# Changing a minibinder against bacterial flavodoxin

The target was a bacterial flavodoxin.

Target sequence: MKTIIIYGTTTGNTEDVAKLIGQEIEDSEVVDVSSFEFDTITDYDLILLGSATFGFGELQDEWEEKADALDLYDISKKRVGIFGTGDQVSYPDSFAGSLSHLYNKVVESEAKIVGKTSTEGYDFEESESVVDGKFVGLVIDEDNQAQLTNKRVSDWVKQIKEEIA

Starting binder: SLALRQRLARLKVRALIRKYRRYLIESNLSEEEQEEAIERFIEELEEFKKGQDPESQAFIDRLIRILRKSPEKLTKEQ

Here is the predicted structure of the unmutated complex.
Amino acid sequence: MKTIIIYGTTTGNTEDVAKLIGQEIEDSEVVDVSSFEFDTITDYDLILLGSATFGFGELQDEWEEKADALDLYDISKKRVGIFGTGDQVSYPDSFAGSLSHLYNKVVESEAKIVGKTSTEGYDFEESESVVDGKFVGLVIDEDNQAQLTNKRVSDWVKQIKEEIA
Amino acid sequence: SLALRQRLARLKVRALIRKYRRYLIESNLSEEEQEEAIERFIEELEEFKKGQDPESQAFIDRLIRILRKSPEKLTKEQ
């Protein structure tokens, strides 16, 4: 399954997560959203979208500039997974909210969301990225739970492969 | 429709967040000037809230509460 991993990062944490995901998927490319050519997006079967979270749940700046490009191409027959980074201790009321904005774009495109994950093992109050009791994708907290990142990524890729099989 | 109005409200709030985050990052503001910018942001949110449905109002009120508690976090990466 041909895979594109598109990340938006400012301090590098989300890029690091994107690269870890790419290491688990053999037929994958990892690309910064600022450099991605969106007119090629229909060439891929699995699309993974990742963003850092700013302030009280905002998309990373380059994603903010580029996200509307998702509306220009028909991805309704594709599977889309979402990932992002956040800090549940310092931002307990808006933890990792950036994923919700990518989620809304994907839902509008009628693509199939894969890789929704449990909130078990996190400690926060509110997140816009929780829908029907689950995160809409993979949430990584490098500041407070870095020791869990590798397992969370590996389990997520396994889960996605099972969902698309 | 209500769903469309709620989406438009979220888009407007996001535009305000980007406006003030950019202003705070790119300006060389004194501490007092930063506080004034946060108060203007809250004031715009309060004014915009007046025309919104109850759920959008609750969302905006939560944002205002967070801004008053920890305004310095507006410009930071989580």
């Amino acid at each position: 399954m041909k895979t594109i991993i598109i990340y938006g990062t400012t301090t590098g944490n989300t890029e690091d997560v994107a690269k870890l995901i790419g290491q688990e998927i053999e037929d994958s490319e990892v690309v910064d959203v600022s450099s991605f050519e969106f007119d090629t997006i229909t060439d891929y079967d699995l699309i993974l979208l990742g963003s850092a979270t700013f302030g009280f749940g905002e998309l990373q700046d380059e994603w903010e500039e580029k996200a509307d490009a998702l509306d220009l191409y028909d991805i309704s027959k594709k599977r889309v997974g979402i990932f992002g980074t956040g800090d549940q201790v310092s931002y307990p009321d808006s933890f990792a909210g950036s994923l919700s904005h990518l989620y809304n774009k994907v839902v509008e495109s009628e693509a199939k969301i894969v890789g929704k994950t449990s909130t078990e093992g996190y400690d926060f109050e509110e997140s816009e990225s929780v829908v029907d009791g689950k995160f809409v994708g993979l949430v990584i907290d490098e500041d407070n739970q870095a020791q869990l990142t590798n397992k969370r990524v590996s389990d997520w890729v396994k889960q996605i492969k099972e969902e698309i099989a | 429709s209500l769903a469309l109005r709620q989406r438009l409200a979220r888009l407007k709030v996001r535009a305000l967040i980007r406006k003030y985050r950019r202003y705070l990052i790119e300006s060389n503001l004194s501490e007092e000037e930063q506080e004034e910018a946060i108060e203007r942001f809250i004031e715009e949110l309060e004014e915009f809230k007046k025309g919104q449905d109850p759920e959008s109002q609750a969302f905006i009120d939560r944002l205002i509460r967070i801004l008053r508690k920890s305004p310095e976090k507006l410009t930071k990466e989580q």

All structures and binding effects described here were computed, not measured.

## Gln78 to Ile

The binder's terminal Gln78 lay against the target's Thr53, Gly86, Asp87 and Tyr91, hydrogen-bonding to the surrounding backbone. The candidate carrying Ile was predicted to fall far short of the incumbent, still the starting design. No reliable pose emerged, perhaps because Ile lacks glutamine's hydrogen-bonding amide.

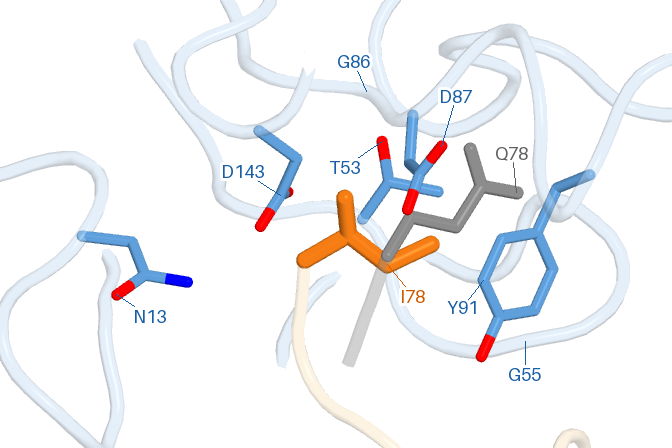
Binder Gln78 to Ile near target Thr53, Gly55 and Tyr91, with the old side chain gray, the new one orange and target residues blue. Dashes in these pictures mark polar contacts in a single prediction; the text follows the consensus of the predictions, so the two can differ.

## Arg14 to Lys and Arg21 to Asp

In the binder's first helix, Arg14 contacted the target's Glu58 and His101, while Arg21 formed a salt bridge with its Asp61. Modeling suggested that, with Lys14 and Asp21, the binder lost affinity. The pose was uncertain. Asp21 may have been repelled by the acidic surface, but neither change was tested alone.

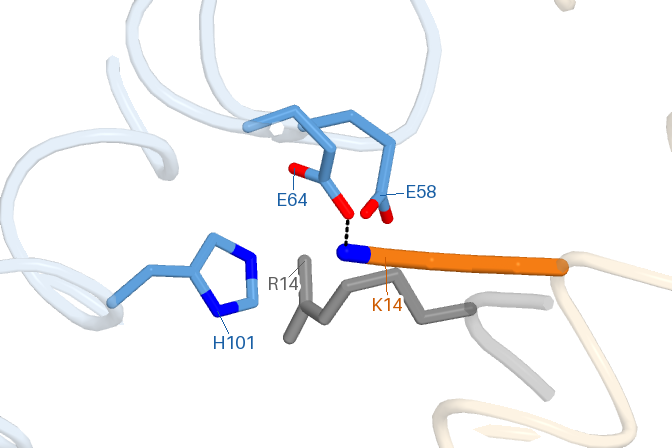
Binder Arg14 to Lys near target Glu58, Glu64 and His101.

## Leu63 to Arg and Lys76 to Arg

The binder's Leu63, in helix three, rested on target Phe56, and its Lys76, in the tail, made a backbone hydrogen bond with target Gly55. With arginine at both positions, the predicted complex strengthened, and this candidate became the incumbent. Arg76 kept the backbone bond, while Arg63 paired with target Glu128. Added positive charge plausibly suited the acidic target, though either change could have been responsible.

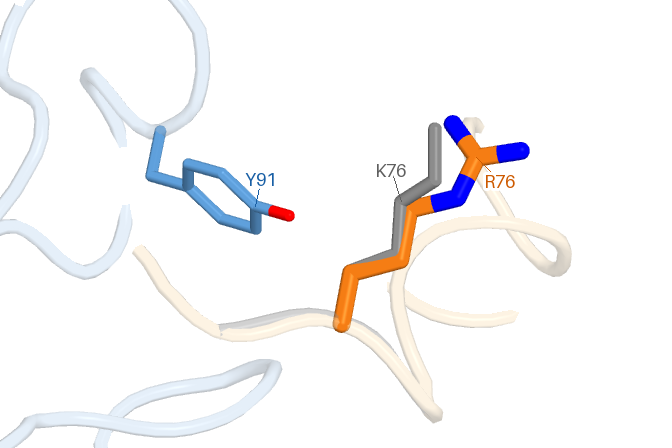
Binder Lys76 to Arg near target Tyr91.

## Arg21 to Trp and Gln78 to Asp

Binder Arg21 paired with target Asp61, and binder Gln78 sat between the target's Thr53 and Tyr91 loops. In the presence of Trp21 and Asp78, predicted binding appeared diminished. The pose shifted: Trp21 lay against the target's Phe54, Phe56 and Tyr91, and Asp78 hydrogen-bonded to its segment from Thr9 to Thr14. These contacts apparently did not compensate for those lost, and both changes were dropped.

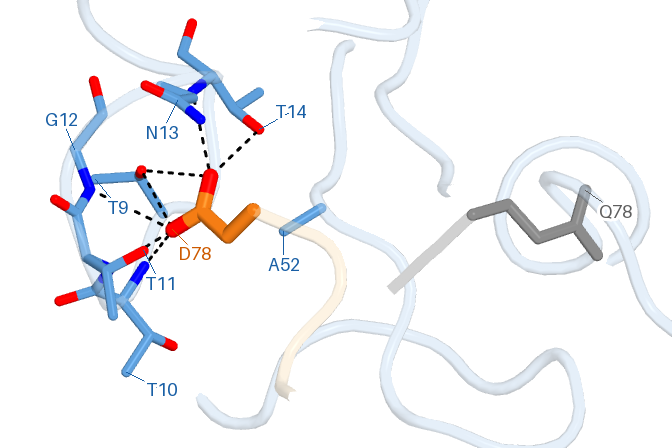
Binder Gln78 to Asp near target Thr9 through Thr14, with the old binder laid onto the new pose.

## Arg14 to His

In the incumbent, Arg14 formed a salt bridge with target Glu64. The candidate with His was predicted to bind better and took over as incumbent. His14 hydrogen-bonded to the target's Glu58 and Glu128 and nestled against its His101. A compact polar ring probably fitted this spot better than a long chain did.

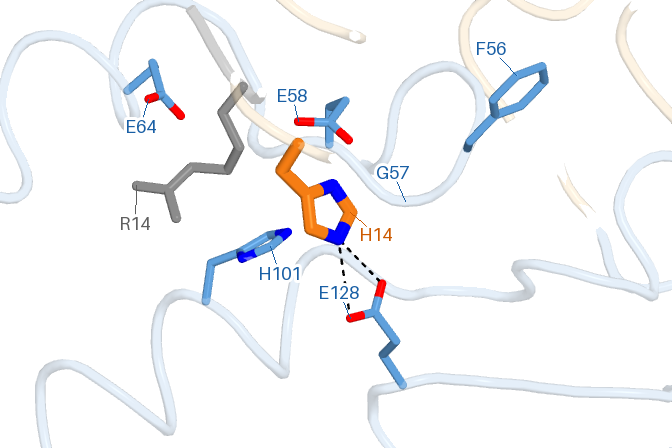
Binder Arg14 to His near target Glu58, Glu64, His101 and Glu128.

## Lys73 to Arg

Lys73, in the binder's fourth helix, lay against target Tyr91 and hydrogen-bonded to the backbone of target Ser90. Modeling suggested that, with Arg, the binder retained its affinity. Arg73 stayed on Tyr91 and reached the target's Gly55, Asp93 and Ser94, but the extra contacts brought no evident benefit. Lys remained.

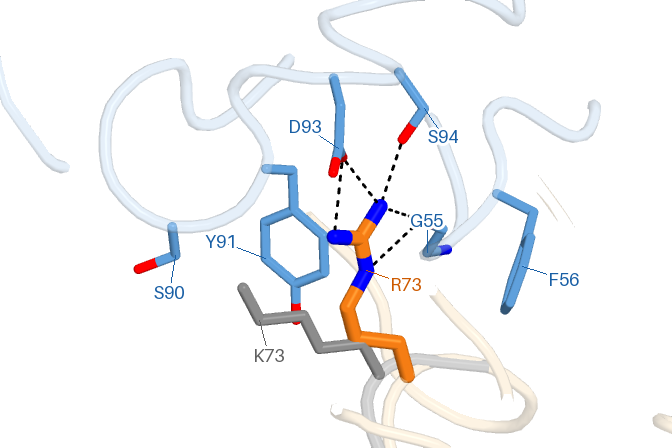
Binder Lys73 to Arg near target Gly55, Ser90, Tyr91, Asp93 and Ser94.

## Lys73 to Glu

The same lysine, beside the target's Ser90 and Tyr91, was next given the opposite charge. Owing to Glu73, the modeled complex weakened. Contact with Tyr91 survived, but the bond to Ser90 did not. A carboxylate was probably unwelcome near acidic target residues such as Asp93.

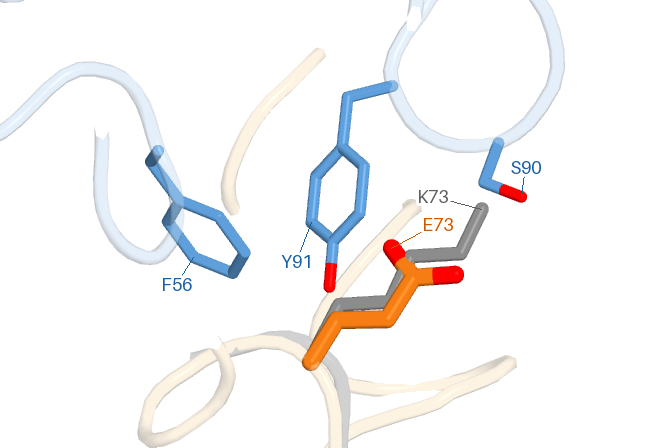
Binder Lys73 to Glu near target Phe56, Ser90 and Tyr91.

## Leu67 to Met and Lys73 to Ile

Binder Leu67, in helix three, leaned on target Phe56, and binder Lys73 on target Tyr91. With Met67 and Ile73 present, predicted binding appeared unaffected, so the incumbent stood. Met67 still met Phe56, while Ile73 covered the target's Gly55, Phe56 and Tyr91. Neither positive charge nor the Ser90 bond seemed essential at position 73, which pointed to repulsion as the trouble with Glu.

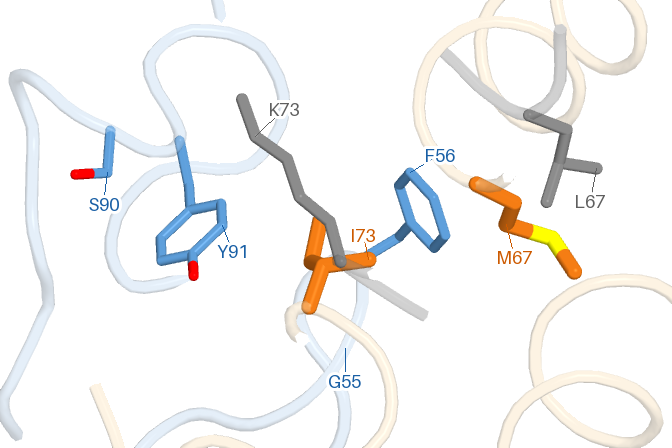
Binder Lys73 to Ile and Leu67 to Met near target Gly55, Phe56 and Tyr91.

## Glu26 to Tyr

Glu26, in the binder's first helix, had no lasting contact with the target. The Tyr candidate was predicted to match the incumbent and was not kept. Its ring only grazed target Asp61, suggesting a position too peripheral to matter much.

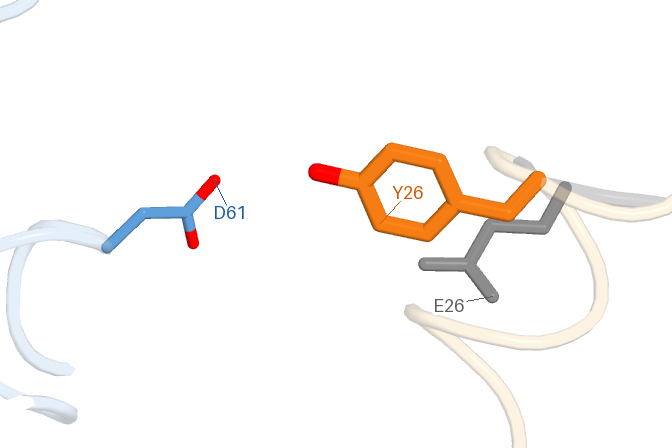
Binder Glu26 to Tyr near target Asp61.

## Leu67 to Phe

Binder Leu67 made hydrophobic contact with target Phe56. Modeling suggested that, with Phe in its place, the binder suffered a large loss of affinity. Phe67 still touched Phe56, so the contacts alone did not explain the drop. Since flexible Met had been tolerated alongside Ile73, the rigid ring may have been too bulky.

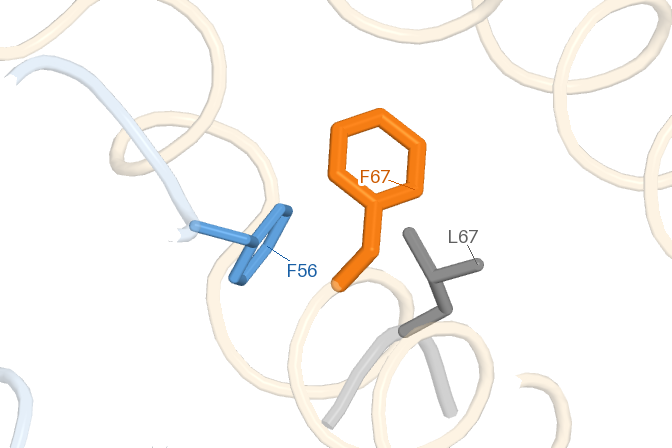
Binder Leu67 to Phe beside target Phe56.

## Arg18 to Gln

Arg18, in the binder's first helix, formed a salt bridge with target Glu64. After the change to Gln, the predicted complex held about as well as before. Gln18 hydrogen-bonded to the same glutamate, so a neutral polar partner apparently sufficed. The incumbent kept Arg.

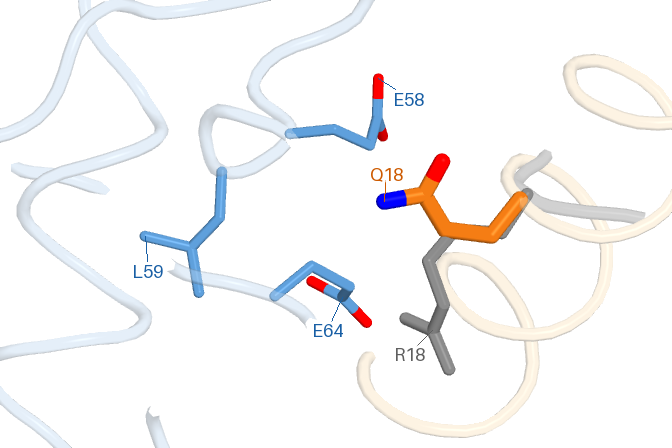
Binder Arg18 to Gln near target Glu58 and Glu64.

## Glu77 to Gln

Glu77, in the binder's tail, hydrogen-bonded to target Thr11 and lay against target Phe54. In the presence of Gln, computed binding appeared unchanged, and Glu stayed. Gln77 made the same contacts, implying that shape and hydrogen bonding mattered more than charge.

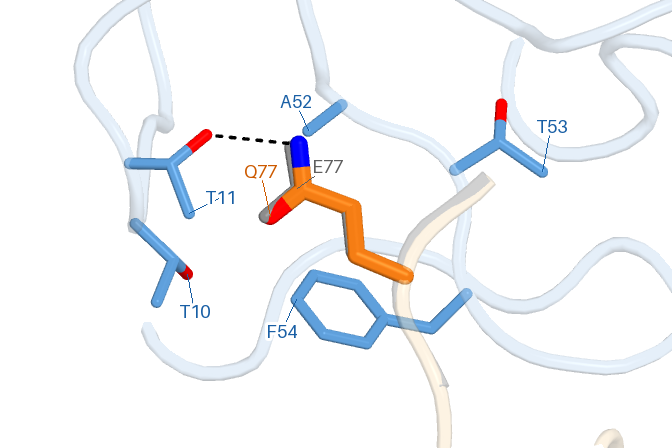
Binder Glu77 to Gln near target Thr11 and Phe54.

## Arg21 to Met

Binder Arg21 touched the target's Phe54 while pairing with its Asp61. The Met candidate was predicted to outperform the incumbent and replaced it. Met21 gave up the salt bridge and settled against the target's Phe54 and Glu58. A slender hydrophobic chain probably suited the aromatic neighbor, and exposed salt bridges often contribute little.

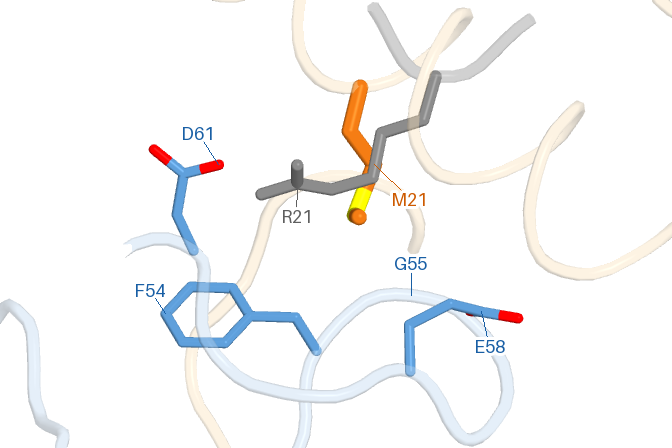
Binder Arg21 to Met near target Phe54, Glu58 and Asp61.

## His14 to Ser and Gln78 to Met

Binder His14 linked the target's Glu58, His101 and Glu128, while the side chain of binder Gln78 hydrogen-bonded to the backbone of target Gly55. Modeling suggested that, with Ser14 and Met78, affinity fell sharply. Ser14 reached only Glu58, and Met78 occupied the glutamine's site without the Gly55 bond. Either loss could have contributed.

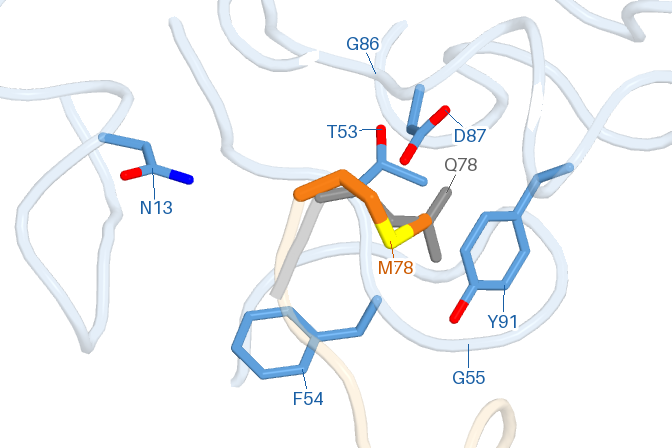
Binder Gln78 to Met near target Thr53, Gly55, Gly86 and Tyr91.

## Phe59 to Trp

Phe59, in the binder's third helix, rested against target Glu128. Owing to Trp, the predicted complex strengthened, making this candidate the incumbent. Trp59 hydrogen-bonded to target Glu126. The likely advantage was the indole NH, a donor that Phe cannot offer to an acidic patch.

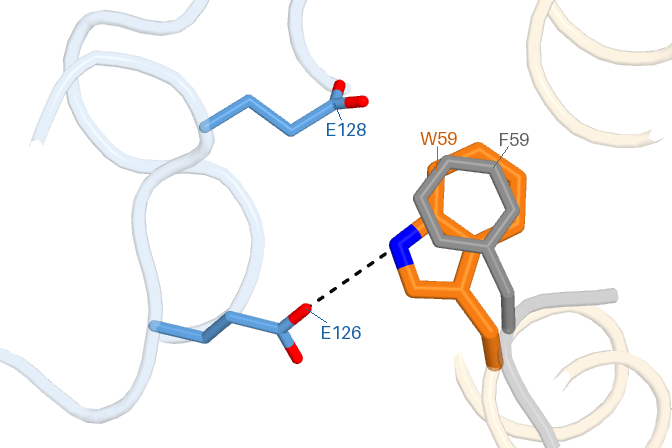
Binder Phe59 to Trp near target Glu126 and Glu128.

## Gln78 to Phe

Binder Gln78 was tucked among the target's Thr53, Gly86 and Tyr91, bonded to the backbone of its Gly55. In the presence of Phe, predicted binding appeared greatly diminished. Phe78 kept its main-chain bonds to the target's Thr53 and Thr85 but lost the Gly55 bond. As with Ile and Met, a nonpolar side chain probably left the target's backbone groups unsatisfied.

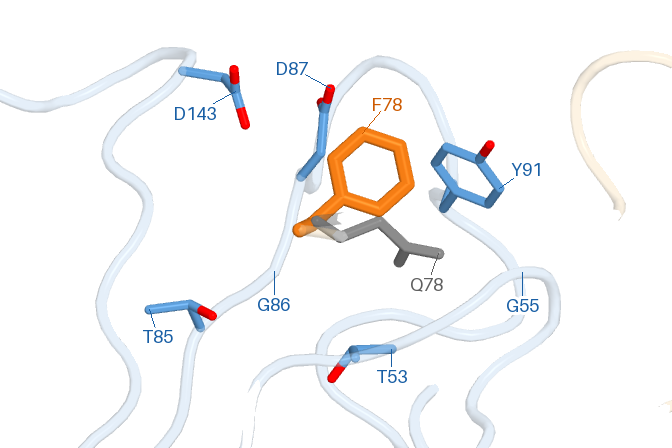
Binder Gln78 to Phe near target Thr53, Gly55, Thr85 and Tyr91.

## Leu74 to Gly

Leu74, in the binder's fourth helix, touched target Phe56 and shared a backbone hydrogen bond with target Gly55. The Gly candidate was predicted to bind about as well as the incumbent, which was retained. Gly74 only brushed that loop, and the contacts did not reveal why losing the side chain cost so little.

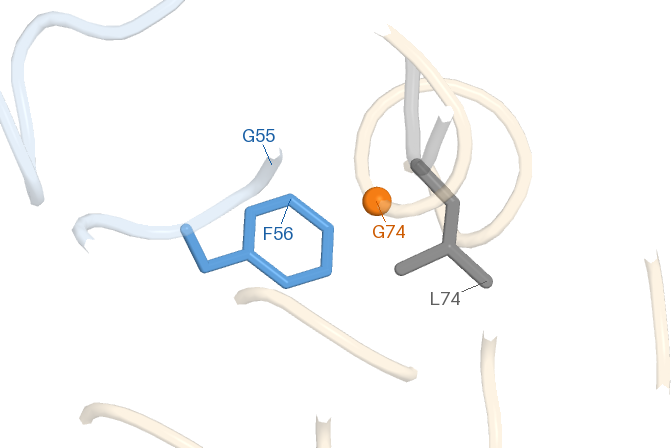
Binder Leu74 to Gly near target Gly55 and Phe56.

## The final design and what flavodoxin favors

The best design carried His14, Met21, Trp59, Arg63 and Arg76. It had a confidently modeled interface and was predicted to bind far better than the starting binder.

Final sequence: SLALRQRLARLKVHALIRKYMRYLIESNLSEEEQEEAIERFIEELEEFKKGQDPESQAWIDRRIRILRKSPEKLTREQ

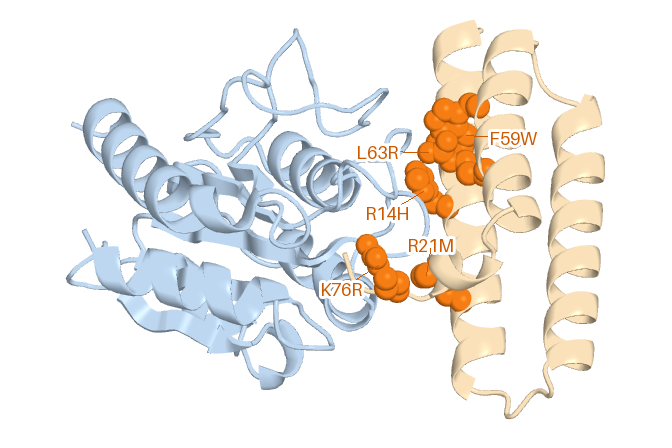
The final complex, with the target pale blue, the binder pale orange and the side chains that differ from the start as orange spheres.

The predictions favored Gln at binder position 78, hydrogen-bonding to backbone between the target's Thr53 and Tyr91 loops. Every candidate that replaced it fared worse, including those with Ile or Phe as the only change. Beside it, binder position 77 accepted either Glu or Gln against target Thr11.

Around the target's Phe54 and Phe56, the models preferred nonaromatic hydrophobic side chains: Met at binder position 21, and Leu or perhaps Met at 67. Toward the target's acidic residues, they favored hydrogen-bond donors, notably binder His14 for Glu58 and Glu128 and binder Trp59 for Glu126. Binder Arg63 and Arg76 helped as a pair, ending up against the target's Phe56 and its Asp87 and Asp143, respectively.

Binder positions 18, 26 and 74 tolerated the changes tried, and position 73 accepted basic or, alongside Met67, hydrophobic side chains. The predictions argued against negative charge at 73, a bulky ring at 67 and, above all, giving up the terminal glutamine.